Side-chain swaps in a minibinder against an Arf-GAP protein

The target is Arf-GAP with coiled-coil, ANK repeat and PH domain-containing protein.

Target sequence: MKMTVDFEECLKDSPRFRAALEEVEGDVAELELKLDKLVKLCIAMIDTGKAFCVANKQFMNGIRDLAQYSSNDAVVETSLTKFSDSLQEMINFHTILFDQTQRSIKAQLQNFVKEDLRKFKDAKKQFEKVSEEKENALVKNAQVQRNKQHEVEEATNILTATRKCFRHIALDYVLQINVLQSKRRSEILKSLFIYVSSINILCYPLCMPIWLSSIKDMICLVNLGPI

Starting binder sequence: GKTLEEQAREKAEKEVPPVSPEEIDEMIRMLTDAYKAAANNPDGLPGFVDVVERVFDKIENRKILQLEAIVRNPKKLLD

All structures and binding effects here are computed estimates that only experiments could confirm.

In round 1, the p.Lys75Arg swap is predicted to help binding. On the binder's third helix, Lys75 rests against target Leu171 and forms a salt bridge with target Asp172. Arginine keeps the bridge and gives up the leucine, while binder Leu78 picks up target Leu11 and Leu171. The broad guanidinium group may suit the carboxylate better, though the shifted packing could also contribute. This variant becomes the parent, the design on which further swaps are made.

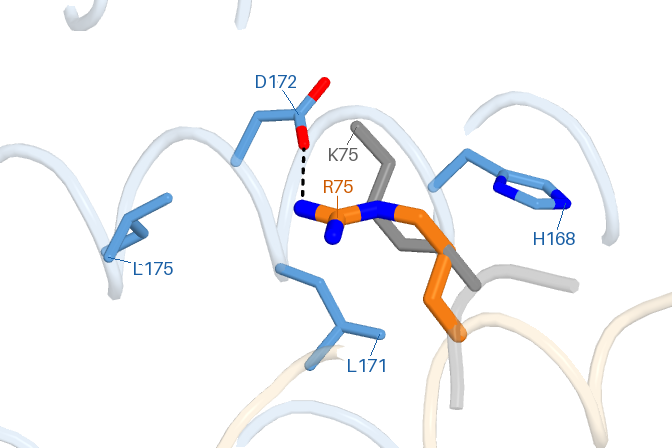
The p.Lys75Arg swap, with the old side chain gray, the new one orange, and target His168, Leu171, Asp172 and Leu175 blue. These views use one predicted model apiece and draw its polar contacts as dashes; the text goes by what most predictions agree on, which may be fewer bonds.

Round 2 brings p.Pro42Lys/p.Asn73Tyr/p.Pro74Ile, and the thing to know is that it strengthens the modelled interaction. All three swaps lie on the third helix. Lys42 keeps proline's contacts with target Phe93 and Leu202 and adds Ile201. Ile74 extends from target Phe7 to Leu11 and Leu171, while position 73 has no lasting contact before or after. Wider nonpolar coverage and the removal of prolines from a helix are plausible benefits, but no single swap can be credited. All three pass into the new parent.

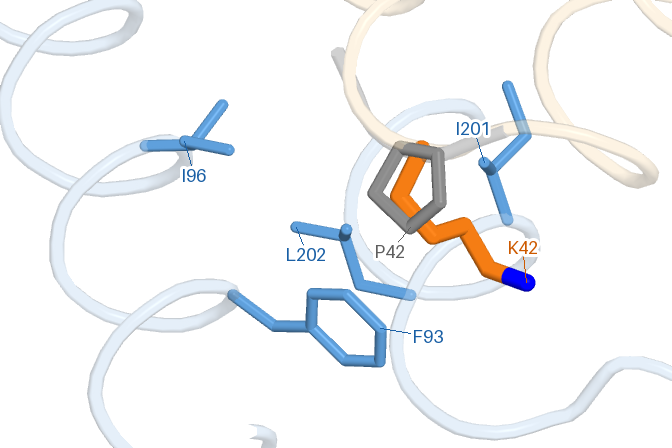
The p.Pro42Lys swap beside target Phe93, Ile96, Ile201 and Leu202.

In round 3, variant p.Tyr35Phe behaves in the prediction as a compromised binder. Tyr35, on the binder's second helix, lies against target Ser197, Ile201, Met208, Trp211 and Leu212. Phenylalanine keeps the nonpolar partners but loses Ser197, and binder Ala39 gains target Met208. Since the swap removes only a hydroxyl, that group probably helps the ring fit this partly polar site. The parent keeps tyrosine.

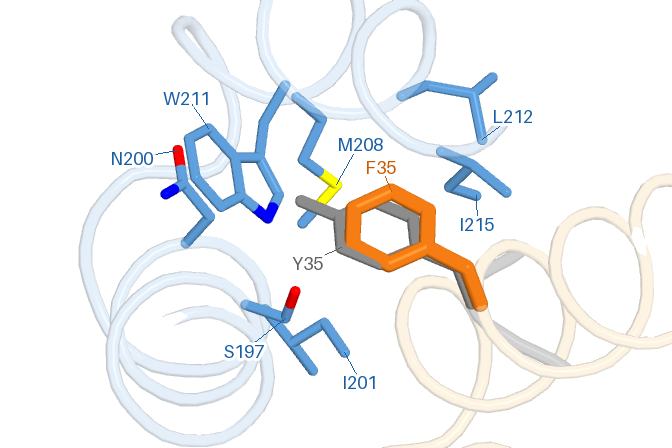
The p.Tyr35Phe swap among target Ser197, Ile201, Met208, Trp211 and Leu212.

In round 4, the model says p.Ile24Leu leaves the interface about as strong as before. Ile24, on the binder's second helix, only grazes target Ile219 and Asn223. Leucine settles against Asn223, and binder Phe56 gains target Ile219. The position seems too peripheral for the choice of isomer to matter, and the parent stands.

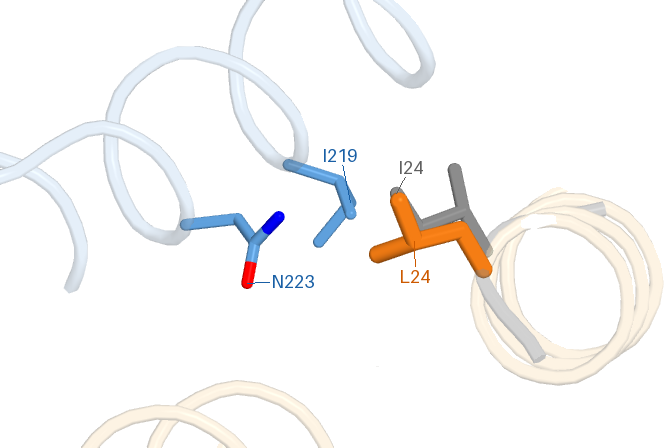
The p.Ile24Leu swap near target Ile219 and Asn223.

Round 5 tests p.Glu53Gln, and predicted affinity is retained from the parent. Glu53, on the binder's third helix, hydrogen-bonds to target Gln108, whereas glutamine merely brushes target Ser104, Gln108, Lys190 and Ile194. The bond apparently adds little, perhaps because water offers similar partners. The swap is not kept.

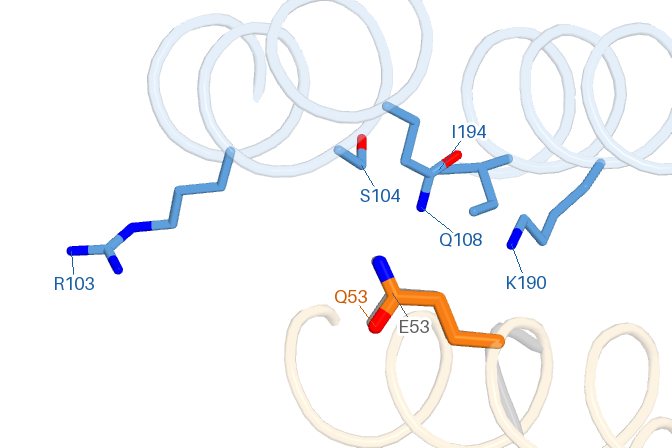
The p.Glu53Gln swap with target Ser104, Gln108, Lys190 and Ile194.

For p.Phe56Leu/p.Glu60Ile/p.Glu68Thr, in round 6, computed binding is lower. Along the binder's third helix, Phe56 spans target Leu189, Lys190, Phe193, Met218 and Val222, and the smaller leucine loses Leu189 and Phe193. Ile60 still touches target Ser182 and Lys183 but cannot make glutamate's hydrogen bonds to them. Thr68 scarcely reaches target Leu175, against which Glu68 rests. Any of these losses could be responsible, and the parent is unchanged.

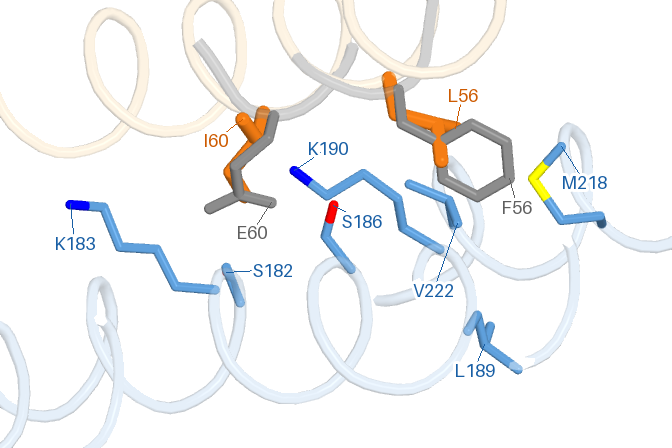
The p.Phe56Leu/p.Glu60Ile swaps with target Ser182, Lys183, Leu189, Lys190, Met218 and Val222.

In round 7, the p.Ile64Asp swap is predicted to hurt binding severely. Ile64, midway along the binder's third helix, nestles against target Val179 and Lys183, while aspartate keeps only a faint touch on Val179. One turn away, binder Glu60 loses its hydrogen bonds to target Ser182 and the Lys183 backbone and lies near the like charge of target Glu187. A short carboxylate is probably costly to bury here and seems to unsettle its neighbor too. Isoleucine stays.

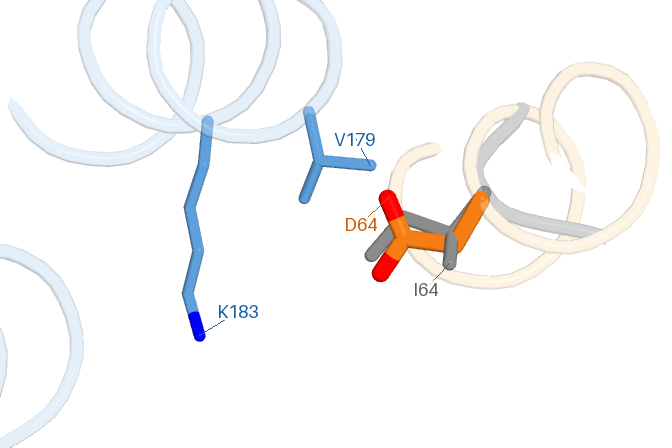
The p.Ile64Asp swap beside target Val179 and Lys183.

The thing to know about p.Val71Ile, in round 8, is that it weakens the modelled interaction. Farther along the same helix, binder Val71 meets target Phe7 and Leu175. Isoleucine keeps both and adds Leu171, so the contacts do not explain the decline. The parent retains valine.

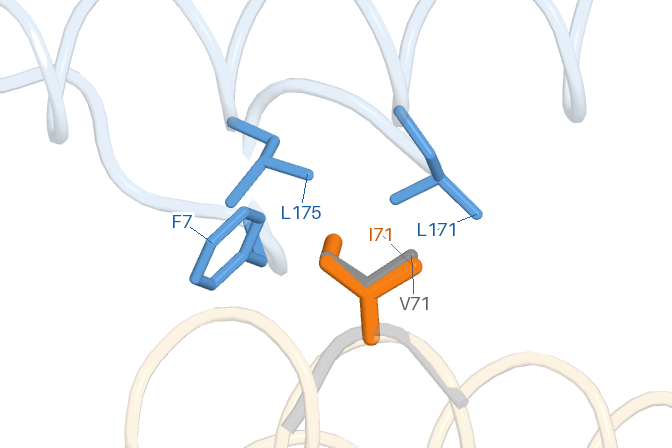
The p.Val71Ile swap with target Phe7, Leu171 and Leu175.

In round 9, variant p.Leu45Ile is expected to bind about as well as the parent. Early in the binder's third helix, both isomers touch target Ile96 and Leu202, and isoleucine trades target Ser198 for Ile201. This largely nonpolar patch appears to accept either branching pattern. Leucine remains.

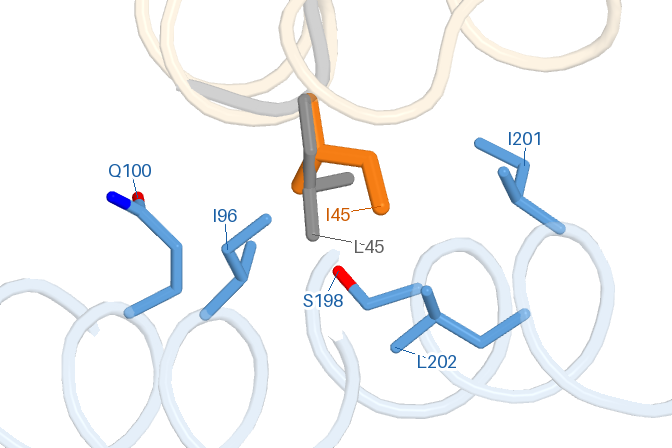
The p.Leu45Ile swap among target Ile96, Ser198, Ile201 and Leu202.

In round 10, the model says p.Val71Pro leaves the strength of the interface intact. Proline keeps valine's contacts with target Phe7 and Leu175 and adds Leu171. Elsewhere, binder Thr3 gains a hydrogen bond to target Glu8, and binder Glu5 and Arg75 reach target Asp6 and Leu171, respectively. These gains may offset proline's usual cost in a helix. Isoleucine touches the same residues and fares worse, so the partners alone cannot decide the outcome. Valine again stays.

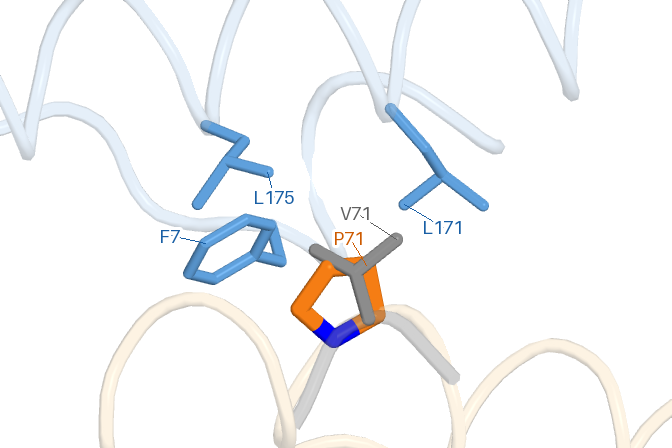
The p.Val71Pro swap with target Phe7, Leu171 and Leu175.

Round 11 tests p.Val49Thr, and computed affinity stays near the parent's. Val49, on the binder's third helix, sits against target Gln100 and Ile194. Threonine, similar in shape, keeps Ile194, hydrogen-bonds to Gln100 and reaches target Arg103. The new bond may only repay the cost of stripping water from the hydroxyl. The swap is not carried forward.

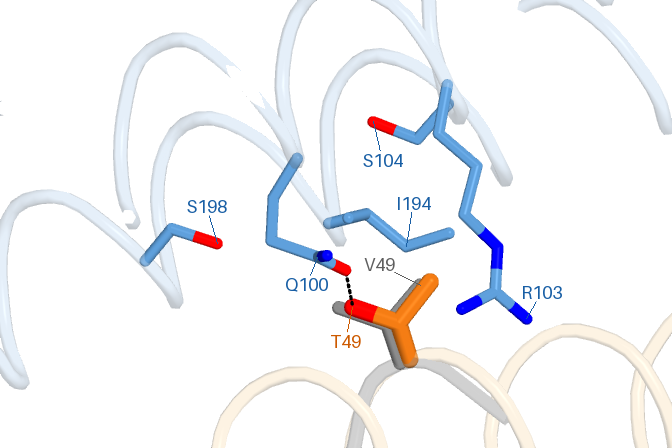
The p.Val49Thr swap near target Gln100, Arg103 and Ile194.

For p.Leu4Tyr/p.Tyr35Phe/p.Lys42Ala, in round 12, predicted binding is lower. On the binder's first helix, Tyr4 preserves a backbone hydrogen bond to target Glu8 and adds contact with Leu11. Phe35 keeps target Ser197 this time but exchanges Leu212 for Tyr204. Ala42 holds target Phe93 and loses Ile201 and Leu202. Because p.Tyr35Phe is unfavorable alone, it likely contributes, though the shortening at position 42 may as well. The parent stands.

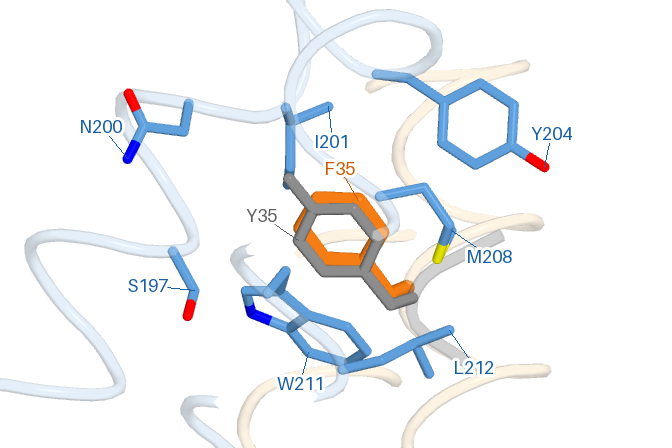
The p.Tyr35Phe swap with target Ser197, Ile201, Tyr204, Met208, Trp211 and Leu212.

In round 13, the p.Leu4Trp/p.Tyr35Trp/p.Pro46Lys change hurts modelled binding. Trp4 lies against target Glu8 and Leu11, but the backbone hydrogen bonds from binder positions 4 and 5 to Glu8 disappear. Trp35 gains target Asn200 and loses Leu212, while Lys46 leans on target Gln100, which proline only skims. The bulky indoles may displace useful interactions, although the three effects cannot be separated. None of the swaps is kept.

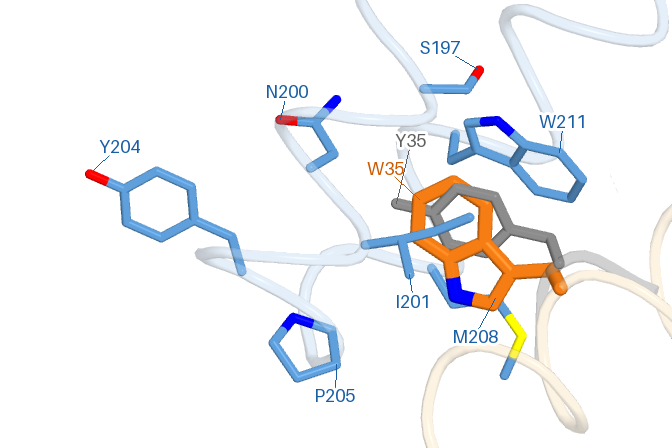
The p.Tyr35Trp swap among target Ser197, Asn200, Ile201, Met208 and Trp211.

Round 14 brings p.Leu4His/p.Leu31Asp/p.Phe56His, which weakens the predicted interaction. His4 retains the backbone bond to target Glu8. On the binder's second helix, Leu31 covers target Ile215 and Ile219, whereas aspartate finds no stable partner. His56 keeps target Lys190 and hydrogen-bonds to Ser186, but abandons Leu189, Phe193, Met218 and Val222. Lost hydrophobic packing at either or both sites is the likely cause, and the parent is retained.

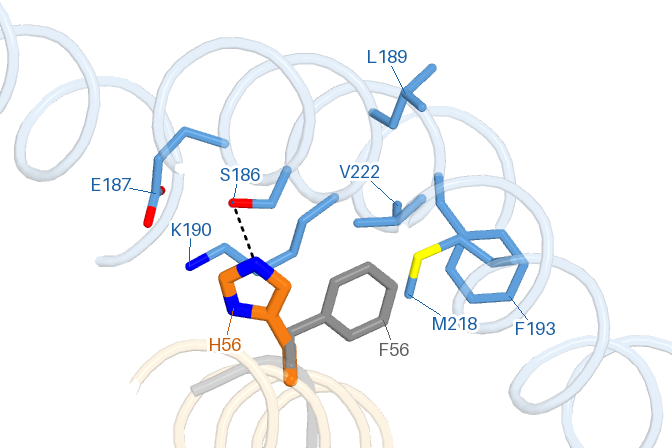
The p.Phe56His swap with target Ser186, Leu189, Lys190, Phe193, Met218 and Val222.

In round 15, variant p.Val49Gln behaves in the model as a binder roughly equivalent to the parent. Glutamine preserves valine's contacts with target Gln100 and Ile194 and adds a hydrogen bond to target Ser198. As with threonine, this mixed surface seems to tolerate a polar group without rewarding it. Valine remains.

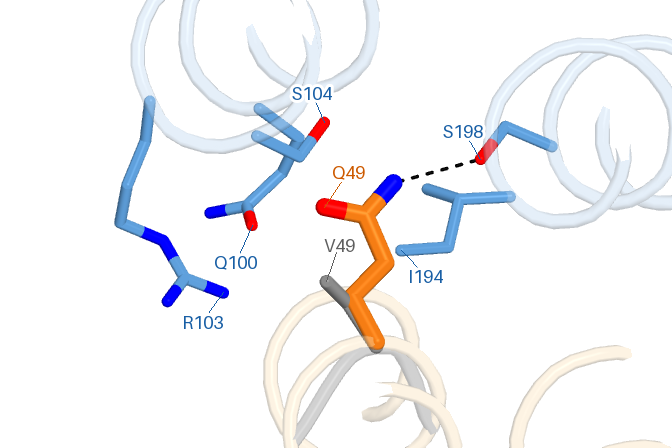
The p.Val49Gln swap near target Gln100, Ile194 and Ser198.

The best design is therefore the parent from round 2, p.Pro42Lys/p.Asn73Tyr/p.Pro74Ile/p.Lys75Arg. It is predicted to bind far better than the starting design, and its interface is modelled with confidence.

Final binder sequence: GKTLEEQAREKAEKEVPPVSPEEIDEMIRMLTDAYKAAANNKDGLPGFVDVVERVFDKIENRKILQLEAIVRYIRKLLD

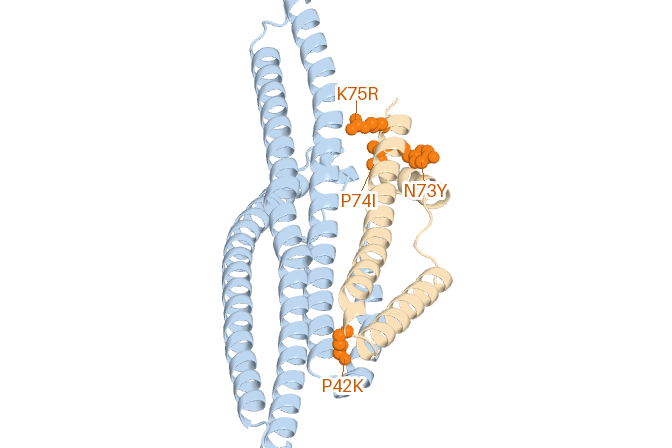
The whole final complex, with the target pale blue, the binder pale orange and the side chains that differ from the start as orange spheres.

The predictions favor a long, mostly hydrophobic face on the binder's third helix, supported by the second. Single swaps give the clearest guidance: nonpolar Ile64 against target Val179 and Lys183, Tyr35 with its hydroxyl at the site around target Ser197 and Trp211, and compact Val71 against target Phe7 and Leu175. They also favor Arg75 opposite target Asp172, where in the final design it additionally hydrogen-bonds to target His168. Combined swaps suggest, less firmly, that the binder benefits from aromatic Phe56, aliphatic Leu31 and Ile74, a long side chain at position 42, and hydrogen bonding from Glu60.

Binder positions 24, 45, 49 and 53 accept the modest changes tried without a predicted gain. The predictions argue most strongly against aspartate at position 64, and also against phenylalanine at 35, isoleucine at 71, and combinations that shrink the hydrophobic anchors or make them polar. They favor preserving that packing over simply adding a contact or hydrogen bond.